# Reading an antibody interface on ApaG, swap by swap

An arginine sits among the aromatic and aliphatic side chains of a site built largely from strands on ApaG, a Co2+/Mg2+ efflux protein from Flavobacteriaceae. The binder facing this target is an antibody Fv. All structures here are predicted, and all binding changes are computed from them rather than measured.

Target: MVSKITRGIKIIVKVQYVKQSLHLNNLVNFFNYEISIENQGNDVVQLLRRYWLIKDSFNNDEVVEGDGVIGQKPIVNPNETFQYTSGSYIQGVIGSMQGYFTFVNFSTSQIFHVRIPLFNMSVPYIYN

Starting binder: VH: QVQLVQSGAEVKKPGASVKVSCKASGYTLKNYSINWVRQAPGQGLEWMGDINFNNGKTQYDKKFQGRVTMTRDTSISTAYMELSRLRSDDTAVYYCARRRAREPYDPGDLVWGQGTTVTVSS VL: DIQMTQSPSFLSASVGDRVTITCRASQGIVNGLAWYQQKPEKAPKRLIYAASNLQSGVPSRFSGSGSGTEFTLTISSLQPEDFATYYCQQNFLTAWTFGQGTKLEIK

Modelled complex:
């Protein structure tokens, strides 16, 4: 759906509406997202941390950060792709997520950020 | 070393209340929810509810609605679960567990507390 | 509420056996399912997350499969330390639900 390249690392995001469900006694809208991390560079890199800014039309912005993704700190060799699926929810019908991953380059020992492109989370409507 | 440290064992009489604490040792619970799960002797795991550590919002299982209160103190990275009007069938081990608050599919840094034994007897 | 039903409730097997435990959700949970091992007087230990991902430090003889409503935990070659109670848990929503448990005993 959306993609961004930072320092030879391509991030591709595919997002899908899942369903409306109860959470904390409120109806919320669940989305899953598939992240593909493609190393188009010549050096081995390792994902260390994630940072997300979550926007929701019914709530204040929220920052979520932590080590790795899905409990892993993947090492991505040149021309290799690491893919994972995760998800989030919004209380409104419109929201978004964006952020960055923190990587280390094994050849240079440099820590660097790779941007995660903004993707929208919109509840599909049946139009009459 | 990441740990959740719970308060010690409690013995209570029917009708009393108990308050169990769950403290993050040496780190913050920002961006986590604290879940409470209990296990009666010889029984399975029973989710009681959770609290979002950032905003204090709670969700309780229907079975405990009206008897359970979950709170947190951000200044000392501690969550609390209080169960009132205790009955003998509330005798159980009570666990806290942290989970990432906003990424329900991401297992994150799941950590369980050691458990707190609560015995309710006359 | 999402109900989680495990089968069997009780399983007896020998060292070296392949065992399978199944878990069914009352509605679709995509891959929002975890498997736990619990030994007496210990907190539950997560083995599998997101239906099929092995937790770091868990032996490779453990594996998980399934999606939607049907999920399986497999132990490919049972070891003496594997006798325990096993629980499935849905975490698709923040309101967790657990299966009733499967007690695995070694013959």
């Amino acid at each position: 759906m959306v993609s961004k390249i930072t320092r030879g690392i391509k991030i591709i995001v595919k997002v899908q509406y899942v369903k409306q469900s109860l959470h904390l006694n409120n109806l919320v809208n669940f989305f899953n997202y598939e992240i593909s991390i493609e190393n188009q560079g010549n050096d081995v890199v390792q994902l260390l941390r994630r940072y997300w800014l979550i926007k929701d039309s019914f709530n204040n912005d929220e920052v979520v950060e932590g080590d790795g993704v899905i409990g892993q700190k993947p090492i991505v060799n040149p021309n290799e792709t690491f893919q994972y699926t995760s998800g989030s929810y919004i209380q409104g019908v419109i929201g978004s997520m964006q952020g960055y991953f923190t990587f280390v380059n094994f050849s240079t020992s440099q820590i660097f950020h790779v941007r995660i492109p903004l993707f929208n989370m919109s509840v599909p409507y049946i139009y009459n | 070393q990441v740990q959740l440290v719970q308060s010690g064992a409690e013995v209570k009489k029917p009708g009393a209340s108990v308050k169990v604490s769950c403290k993050a040792s040496g780190y913050t619970l920002k961006n986590y929810s604290i879940n409470w799960v209990r296990q009666a002797p010889g029984q399975g795991l029973e989710w009681m509810g959770d609290i979002n550590f950032n905003n204090g919002k709670t969700q309780y299982d229907k079975k405990f609605q009206g008897r359970v209160t979950m709170t947190r103190d951000t200044s000392i990275s501690t969550a609390y679960m209080e169960l009132s009007r205790l009955r003998s069938d509330d005798t159980a081990v009570y666990y806290c567990a942290r989970r990432r608050a906003r990424e329900p599919y991401d297992p994150g840094d799941l950590v369980w507390g050691q458990g707190t034994t609560v015995t309710v007897s006359s | 509420d999402i109900q989680m039903t495990q089968s069997p409730s009780f399983l007896s097997a020998s060292v070296g056996d392949r065992v399978t435990i199944t878990c069914r959700a009352s509605q679709g949970i995509v891959n929002g399912l975890a498997w736990y091992q619990q030994k007496p007087e210990k907190a539950p230990k997560r083995l599998i997350y997101a239906a099929s991902n092995l937790q770091s430090g868990v032996p490779s003889r453990f594996s998980g499969s399934g999606s939607g409503t049907e999920f399986t935990l497999t132990i490919s070659s049972l070891q003496p330390e594997d006798f325990a109670t096993y629980y499935c848990q849905q975490n698709f929503l923040t309101a967790w639900t657990f299966g009733q448990g499967t007690k695995l005993e070694i013959k």

Binder residues carry H: for the heavy chain or L: for the light chain, and unprefixed residues belong to the target. Numbering is sequential along each chain and follows no antibody scheme. Each mutant is compared with the parent, the best design so far.

## 1. H:D106W

If H:D106W were the only difference from the parent, would binding remain the same? No, it is predicted to decrease, so the parent stays.

In CDR-H3, H:Asp106 forms a salt bridge with Arg50 and a hydrogen bond to the Ile70 backbone. Tryptophan is bulky and uncharged, probably a poor substitute, though the mutant cannot be placed reliably enough to read its contacts.

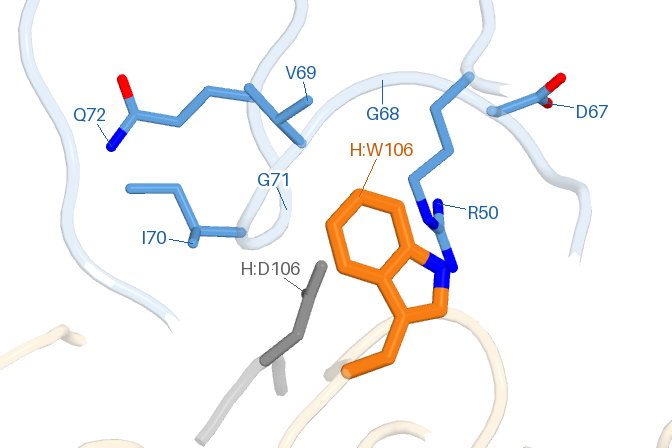
H:D106W near Arg50 and Ile70, with the old side chain gray, the new one orange and target residues blue. Dashes in these pictures mark polar contacts in a single prediction; the description keeps to bonds found in a majority of the models.

## 2. L:F92D

What is the likely effect of L:F92D? No real change in predicted binding, and the swap is not kept.

L:Phe92 in CDR-L3 rests against Val18. Aspartate only grazes Phe30, and L:Gln27 loses its hydrogen bond to Lys19. These lost contacts apparently contribute little in this parent.

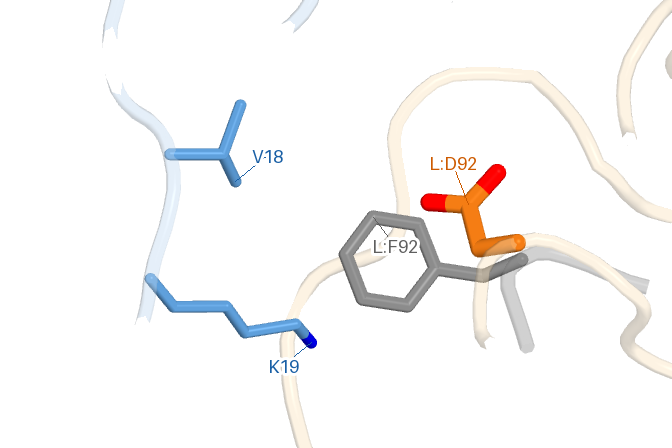
L:F92D beside Val18 and Lys19.

## 3. H:A101K

Does H:A101K damage the interface? No, it is predicted to benefit binding, and this mutant becomes the parent.

H:Ala101 in CDR-H3 hydrogen-bonds to Tyr89 through its backbone. Lysine instead brushes Val64, while H:Glu103 stops packing against Arg50. These contacts do not explain the gain.

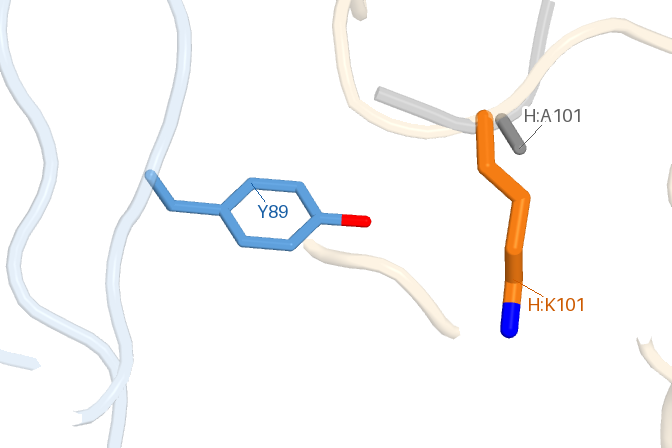
H:A101K beside Tyr89.

## 4. H:Y105F

What does H:Y105F do to affinity? It lowers predicted affinity sharply, and the parent stands.

H:Tyr105 in CDR-H3 lies against Phe30, Ser86 and Gly87 and hydrogen-bonds to Asn32. Phenylalanine keeps the packing but loses that bond, which suggests that the hydroxyl matters greatly. A new hydrogen bond from H:Glu103 to Tyr33 and packing of L:Tyr49 against Gly71 do not compensate.

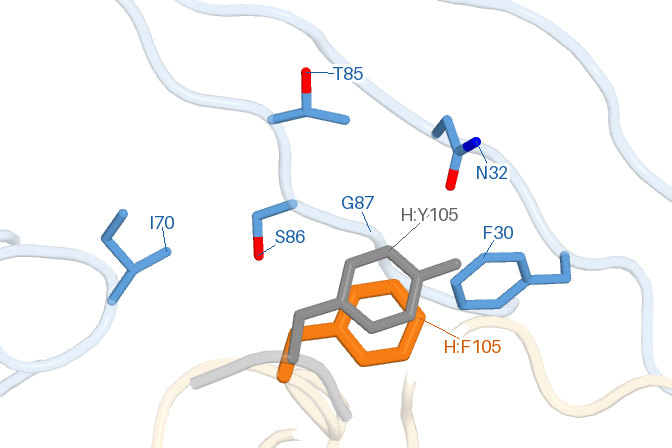
H:Y105F among Phe30, Asn32, Ser86 and Gly87.

## 5. H:K101L and H:R102K

Does the mutant with H:K101L and H:R102K bind more tightly than the parent? No, modelled binding is far weaker, and neither swap is kept.

H:Leu101 makes only glancing contact with Val64 and Tyr89. H:Lys102 preserves the arginine's packing against Ile54, Glu62 and Tyr89 but loses its salt bridge to Glu62. Further along CDR-H3, H:Pro104 and H:Tyr105 come off Phe30. Arginine's longer reach may help seat the loop, but either swap could be responsible.

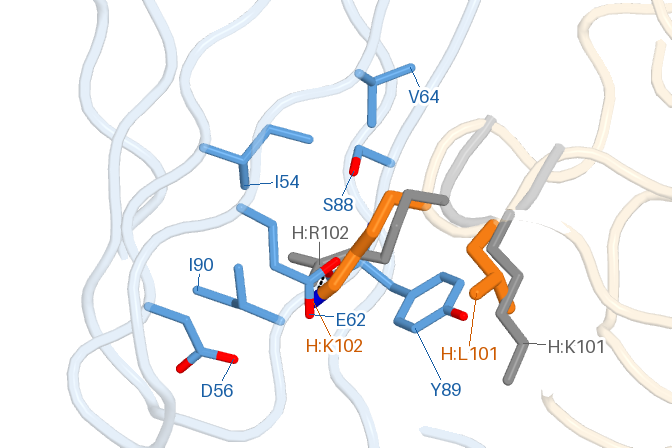
H:K101L and H:R102K near Ile54, Glu62, Val64 and Tyr89.

## 6. L:T94G

Should L:T94G be a priority when choosing binders to make? Yes, predicted binding rises, and this is the new parent.

L:Thr94 in CDR-L3 packs against Tyr89, which glycine hardly reaches. Its neighbour L:Leu93, however, now settles against Val28 and Tyr89. Removing the branched side chain may give that leucine the room or backbone freedom to fit better.

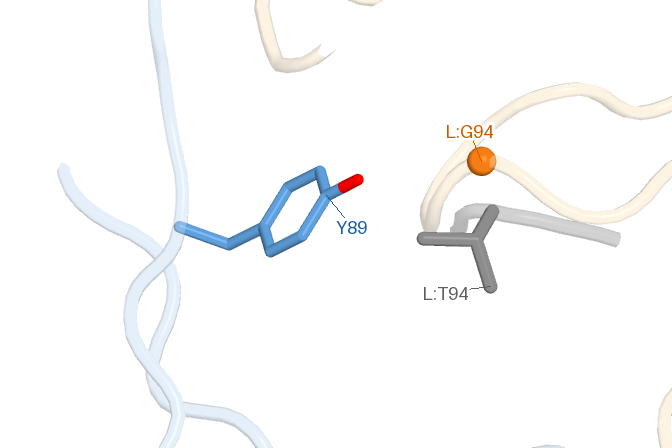
L:T94G beside Tyr89.

## 7. L:A95E

With L:A95E as the only difference, would binding stay the same? No, it is predicted to fall steeply, so alanine remains.

Both side chains at this CDR-L3 position lie against His23 and Leu24, and H:Glu103 gains a hydrogen bond to Tyr33. The contacts offer no clear cause, although holding a charge against leucine could be costly.

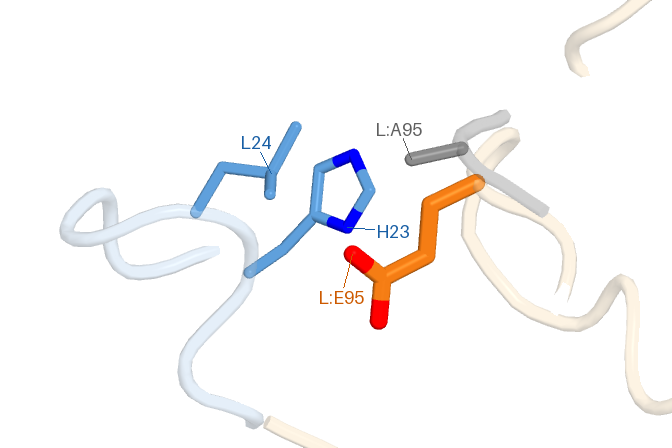
L:A95E beside His23 and Leu24.

## 8. L:A95V

What effect should we expect from L:A95V? Likely no real change in computed binding, and the parent is retained.

Valine keeps alanine's contacts with His23 and Leu24. A little extra nonpolar bulk seems tolerated, which points to charge or length as the trouble with glutamate.

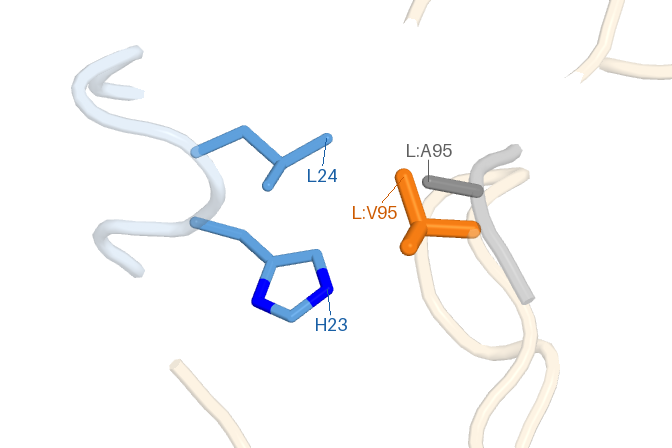
L:A95V beside His23 and Leu24.

## 9. H:Y105S

Does H:Y105S harm the interface? Yes, predicted binding suffers badly, and the swap is dropped.

No dependable structure emerges for this mutant. Serine has a hydroxyl, but is probably too short to reach Asn32 or cover Phe30, Ser86 and Gly87 as tyrosine does. Together with the phenylalanine result, this suggests that the position needs a hydroxyl held out on a ring.

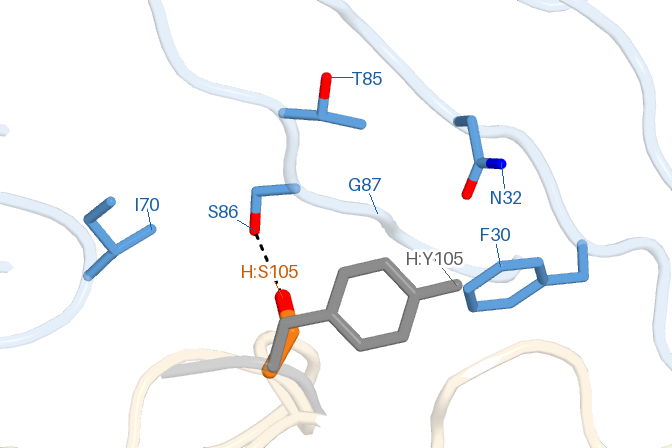
H:Y105S with Phe30, Asn32, Ser86 and Gly87.

## 10. H:Y105W and H:P107I

What do H:Y105W and H:P107I together do to affinity? They lower the computed affinity, and neither carries forward.

Tryptophan retains contact with Phe30 and Ser86 but gives up Gly87 and the Asn32 hydrogen bond. Isoleucine keeps proline's contact with Ile70 but loses Gly71. The binder also shifts, and H:Asn31 loses its hydrogen bond to Glu65. A large ring may partly stand in for tyrosine, though the swaps' effects cannot be separated.

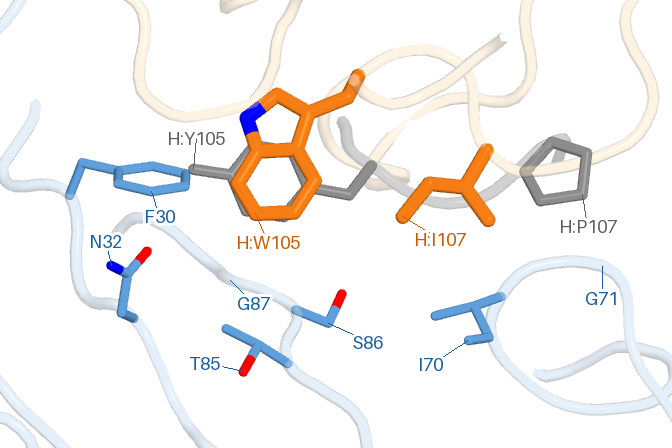
H:Y105W and H:P107I near Phe30, Asn32, Ile70 and Gly71.

## 11. H:R100S and L:T97Y

Does combining H:R100S with L:T97Y give tighter binding? No, predicted binding is much weaker, so the parent stays.

H:Arg100 in CDR-H3 lies along Glu65 and hydrogen-bonds to its backbone, despite the like charge of nearby Arg49. Serine bonds to Arg50 instead, and H:Arg102 loses its packing against Val64. In CDR-L3, L:Tyr97 skims Leu24, where threonine has no steady contact. Losing the hold on Glu65 is a plausible cause, but the tyrosine may contribute.

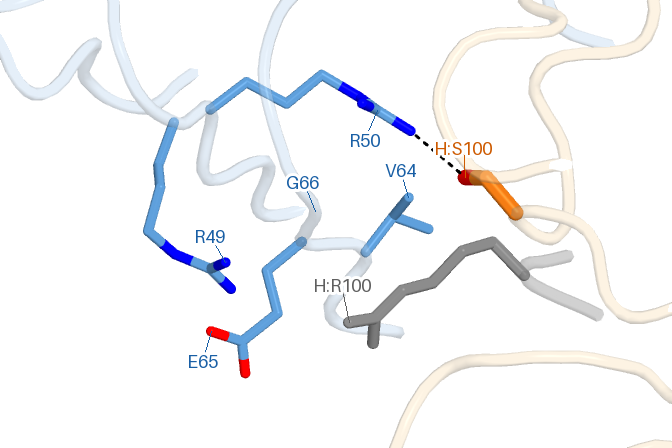
H:R100S near Arg49, Arg50 and Glu65.

## 12. H:P104T and L:Q27M

Is the mutant with H:P104T and L:Q27M worth prioritizing? No, computed binding falls a long way, and it is set aside.

In the parent, H:Pro104 in CDR-H3 sits against Phe30, and L:Gln27 in CDR-L1 hydrogen-bonds to the Leu22 backbone. The mutant's placement is too uncertain to interpret. Proline's rigidity may help shape CDR-H3, but this pair does not isolate it.

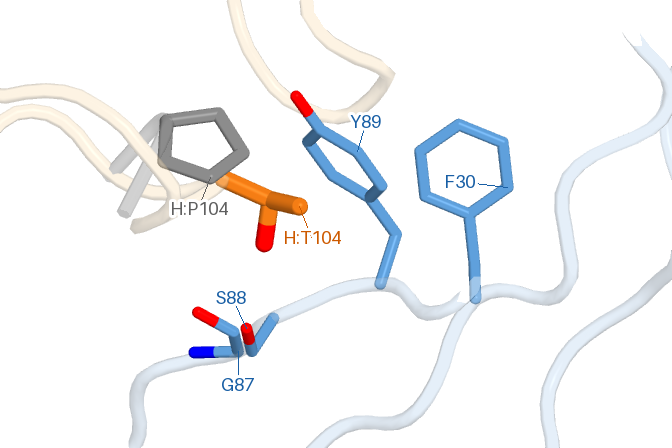
H:P104T near Phe30 and Tyr89.

## 13. H:Q59I and L:Q27Y

If only H:Q59I and L:Q27Y differed from the parent, would binding hold? No, a large decrease is predicted, and both glutamines remain.

H:Gln59 in CDR-H2 just reaches Leu24, while L:Gln27 bonds to the Leu22 backbone. With no trustworthy arrangement for the mutant, the cause is unresolved. This mutant and the previous one both replace L:Gln27, which hints at a role for its amide without proving one.

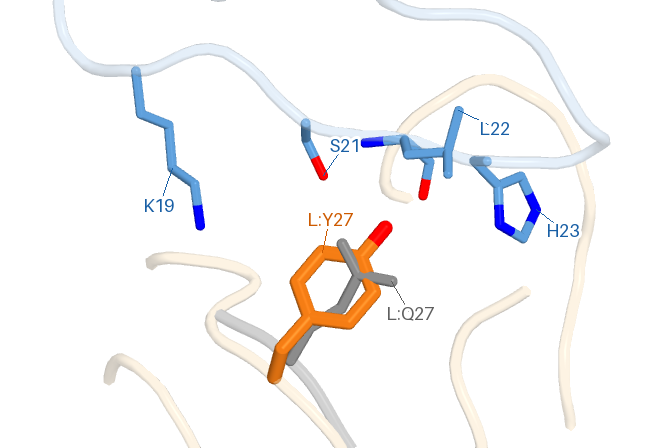
L:Q27Y, laid onto the parent's pose, near Lys19, Ser21, Leu22 and His23.

## 14. H:N31Y and L:G32L

What is the likely effect of H:N31Y with L:G32L? A gain in predicted binding, and both swaps enter the parent.

H:Asn31 in CDR-H1 touches Val63 and hydrogen-bonds to Glu65, whereas tyrosine packs against both. In CDR-L1, leucine reaches Phe30 where glycine makes no lasting contact. Elsewhere, H:Gln59 gains a hydrogen bond to His23, H:Tyr105 packs against Asn32, and L:Phe92 meets Lys19. Covering more nonpolar surface probably helps, though neither swap can take the credit alone.

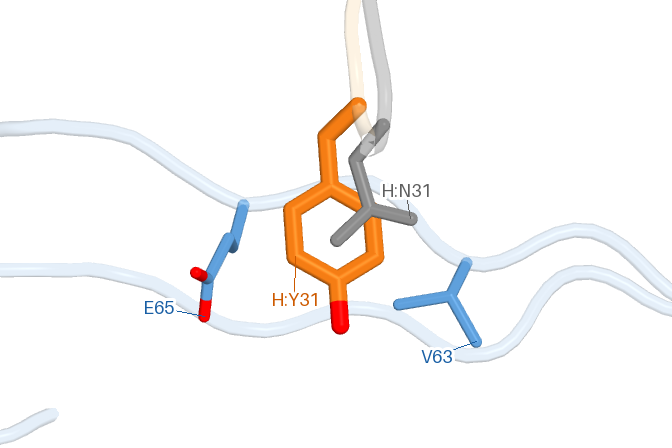
H:N31Y beside Val63 and Glu65.

## 15. H:D106F

Would H:D106F damage the interface? Yes, modelled binding suffers severely, and aspartate stays.

Phenylalanine packs against Arg50, Val69 and Ile70, but sacrifices the Arg50 salt bridge and the hydrogen bond to the Ile70 backbone. H:Gln59 also loses its bond to His23, and H:Arg102 its packing against Val64. Since tryptophan also fares worse here, aromatic bulk seems unable to replace a small, well-placed acid.

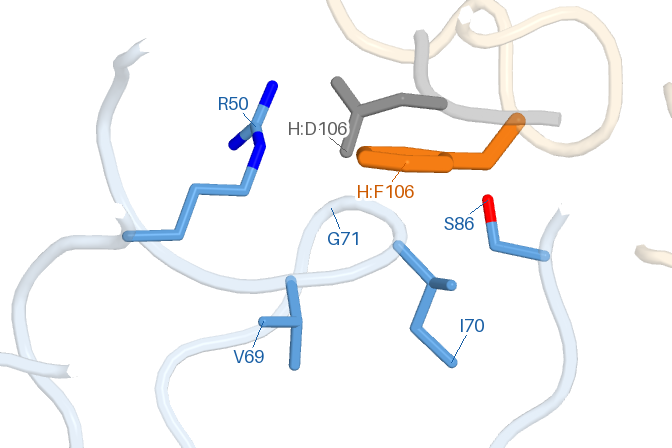
H:D106F near Arg50, Val69 and Ile70.

## 16. H:R100N

How does H:R100N change affinity? It lowers predicted affinity, so the parent is unchanged.

H:Arg100 lies against Glu65 and Gly66 and bonds to the Glu65 backbone, while asparagine packs only against Val64. The hydrogen bonds from H:Tyr105 to Asn32 and H:Gln59 to His23 also disappear. Arginine's reach apparently outweighs any repulsion from Arg49 and Arg50, consistent with the serine mutant.

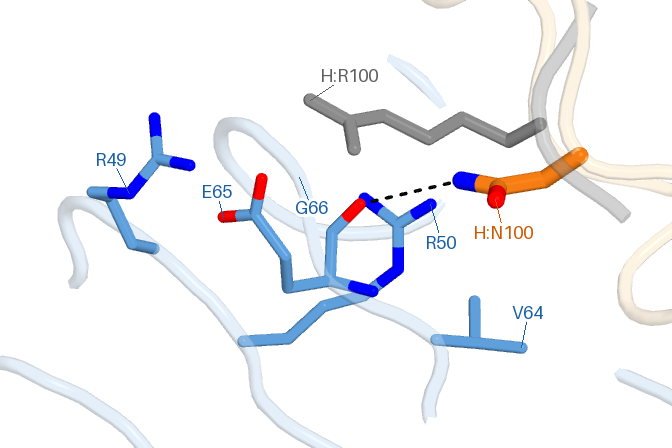
H:R100N among Arg49, Arg50, Val64, Glu65 and Gly66.

## 17. H:N54Y and L:A95P

Does the mutant with H:N54Y and L:A95P bind more tightly than the parent? No, binding is predicted to be far weaker, and neither swap is kept.

H:Asn54 in CDR-H2 has no stable contact, and tyrosine merely brushes Asn60. Proline packs against Leu24, where L:Ala95 lightly touches His23 and Leu24. H:Tyr31 trades Glu65 for Glu62, and the hydrogen bonds from H:Asn52 to Glu62 and H:Gln59 to His23 vanish. Either added bulk in CDR-H2 or a stiffer CDR-L3 could cause this rearrangement.

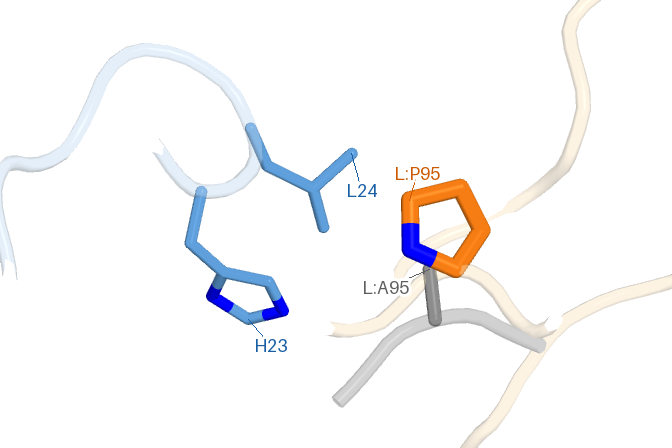
L:A95P beside His23 and Leu24, with the parent laid onto the mutant's pose.

## What ApaG wants from a binder

The best design overall is mutant 14, which carries H:N31Y, H:A101K, L:G32L and L:T94G. Its predicted binding is far better than the starting binder's, and its interface is modelled with confidence.

Final binder: VH: QVQLVQSGAEVKKPGASVKVSCKASGYTLKYYSINWVRQAPGQGLEWMGDINFNNGKTQYDKKFQGRVTMTRDTSISTAYMELSRLRSDDTAVYYCARRRKREPYDPGDLVWGQGTTVTVSS VL: DIQMTQSPSFLSASVGDRVTITCRASQGIVNLLAWYQQKPEKAPKRLIYAASNLQSGVPSRFSGSGSGTEFTLTISSLQPEDFATYYCQQNFLGAWTFGQGTKLEIK

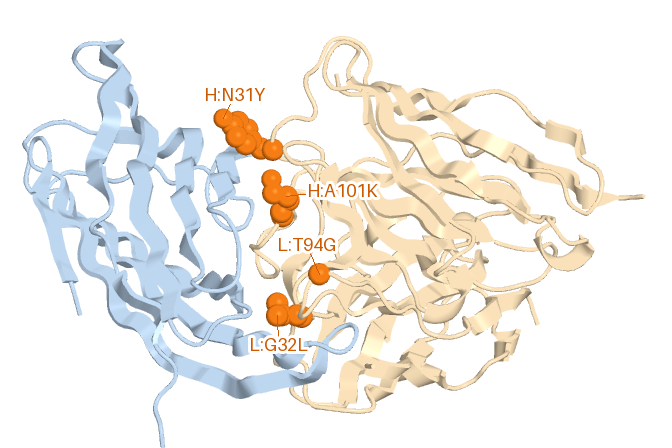
The final complex, with the target pale blue, the binder pale orange and side chains that differ from the start as orange spheres.

The predictions favor an interface carried by CDR-H3. They prefer a small acid at H:106, which joins H:Glu103 in pairing with Arg50, and tyrosine at H:105, which covers Phe30 while bonding to Asn32. Arginine is favored at H:100, where it reaches the Glu65 backbone. So is lysine at H:101, which forms a salt bridge with Glu62 in the final model. Keeping H:Arg102, H:Pro104 and H:Pro107 also looks prudent, though that evidence comes from paired swaps.

Around this loop, the predictions favor tyrosine at H:31 together with leucine at L:32, covering Val63 and Phe30 respectively. They also favor glycine at L:94, beside the well-packed L:Leu93, and a small nonpolar side chain at L:95. They argue against glutamate at L:95, shorter side chains at H:100, and giving up the polar contacts of H:105 and H:106 for aromatic packing alone.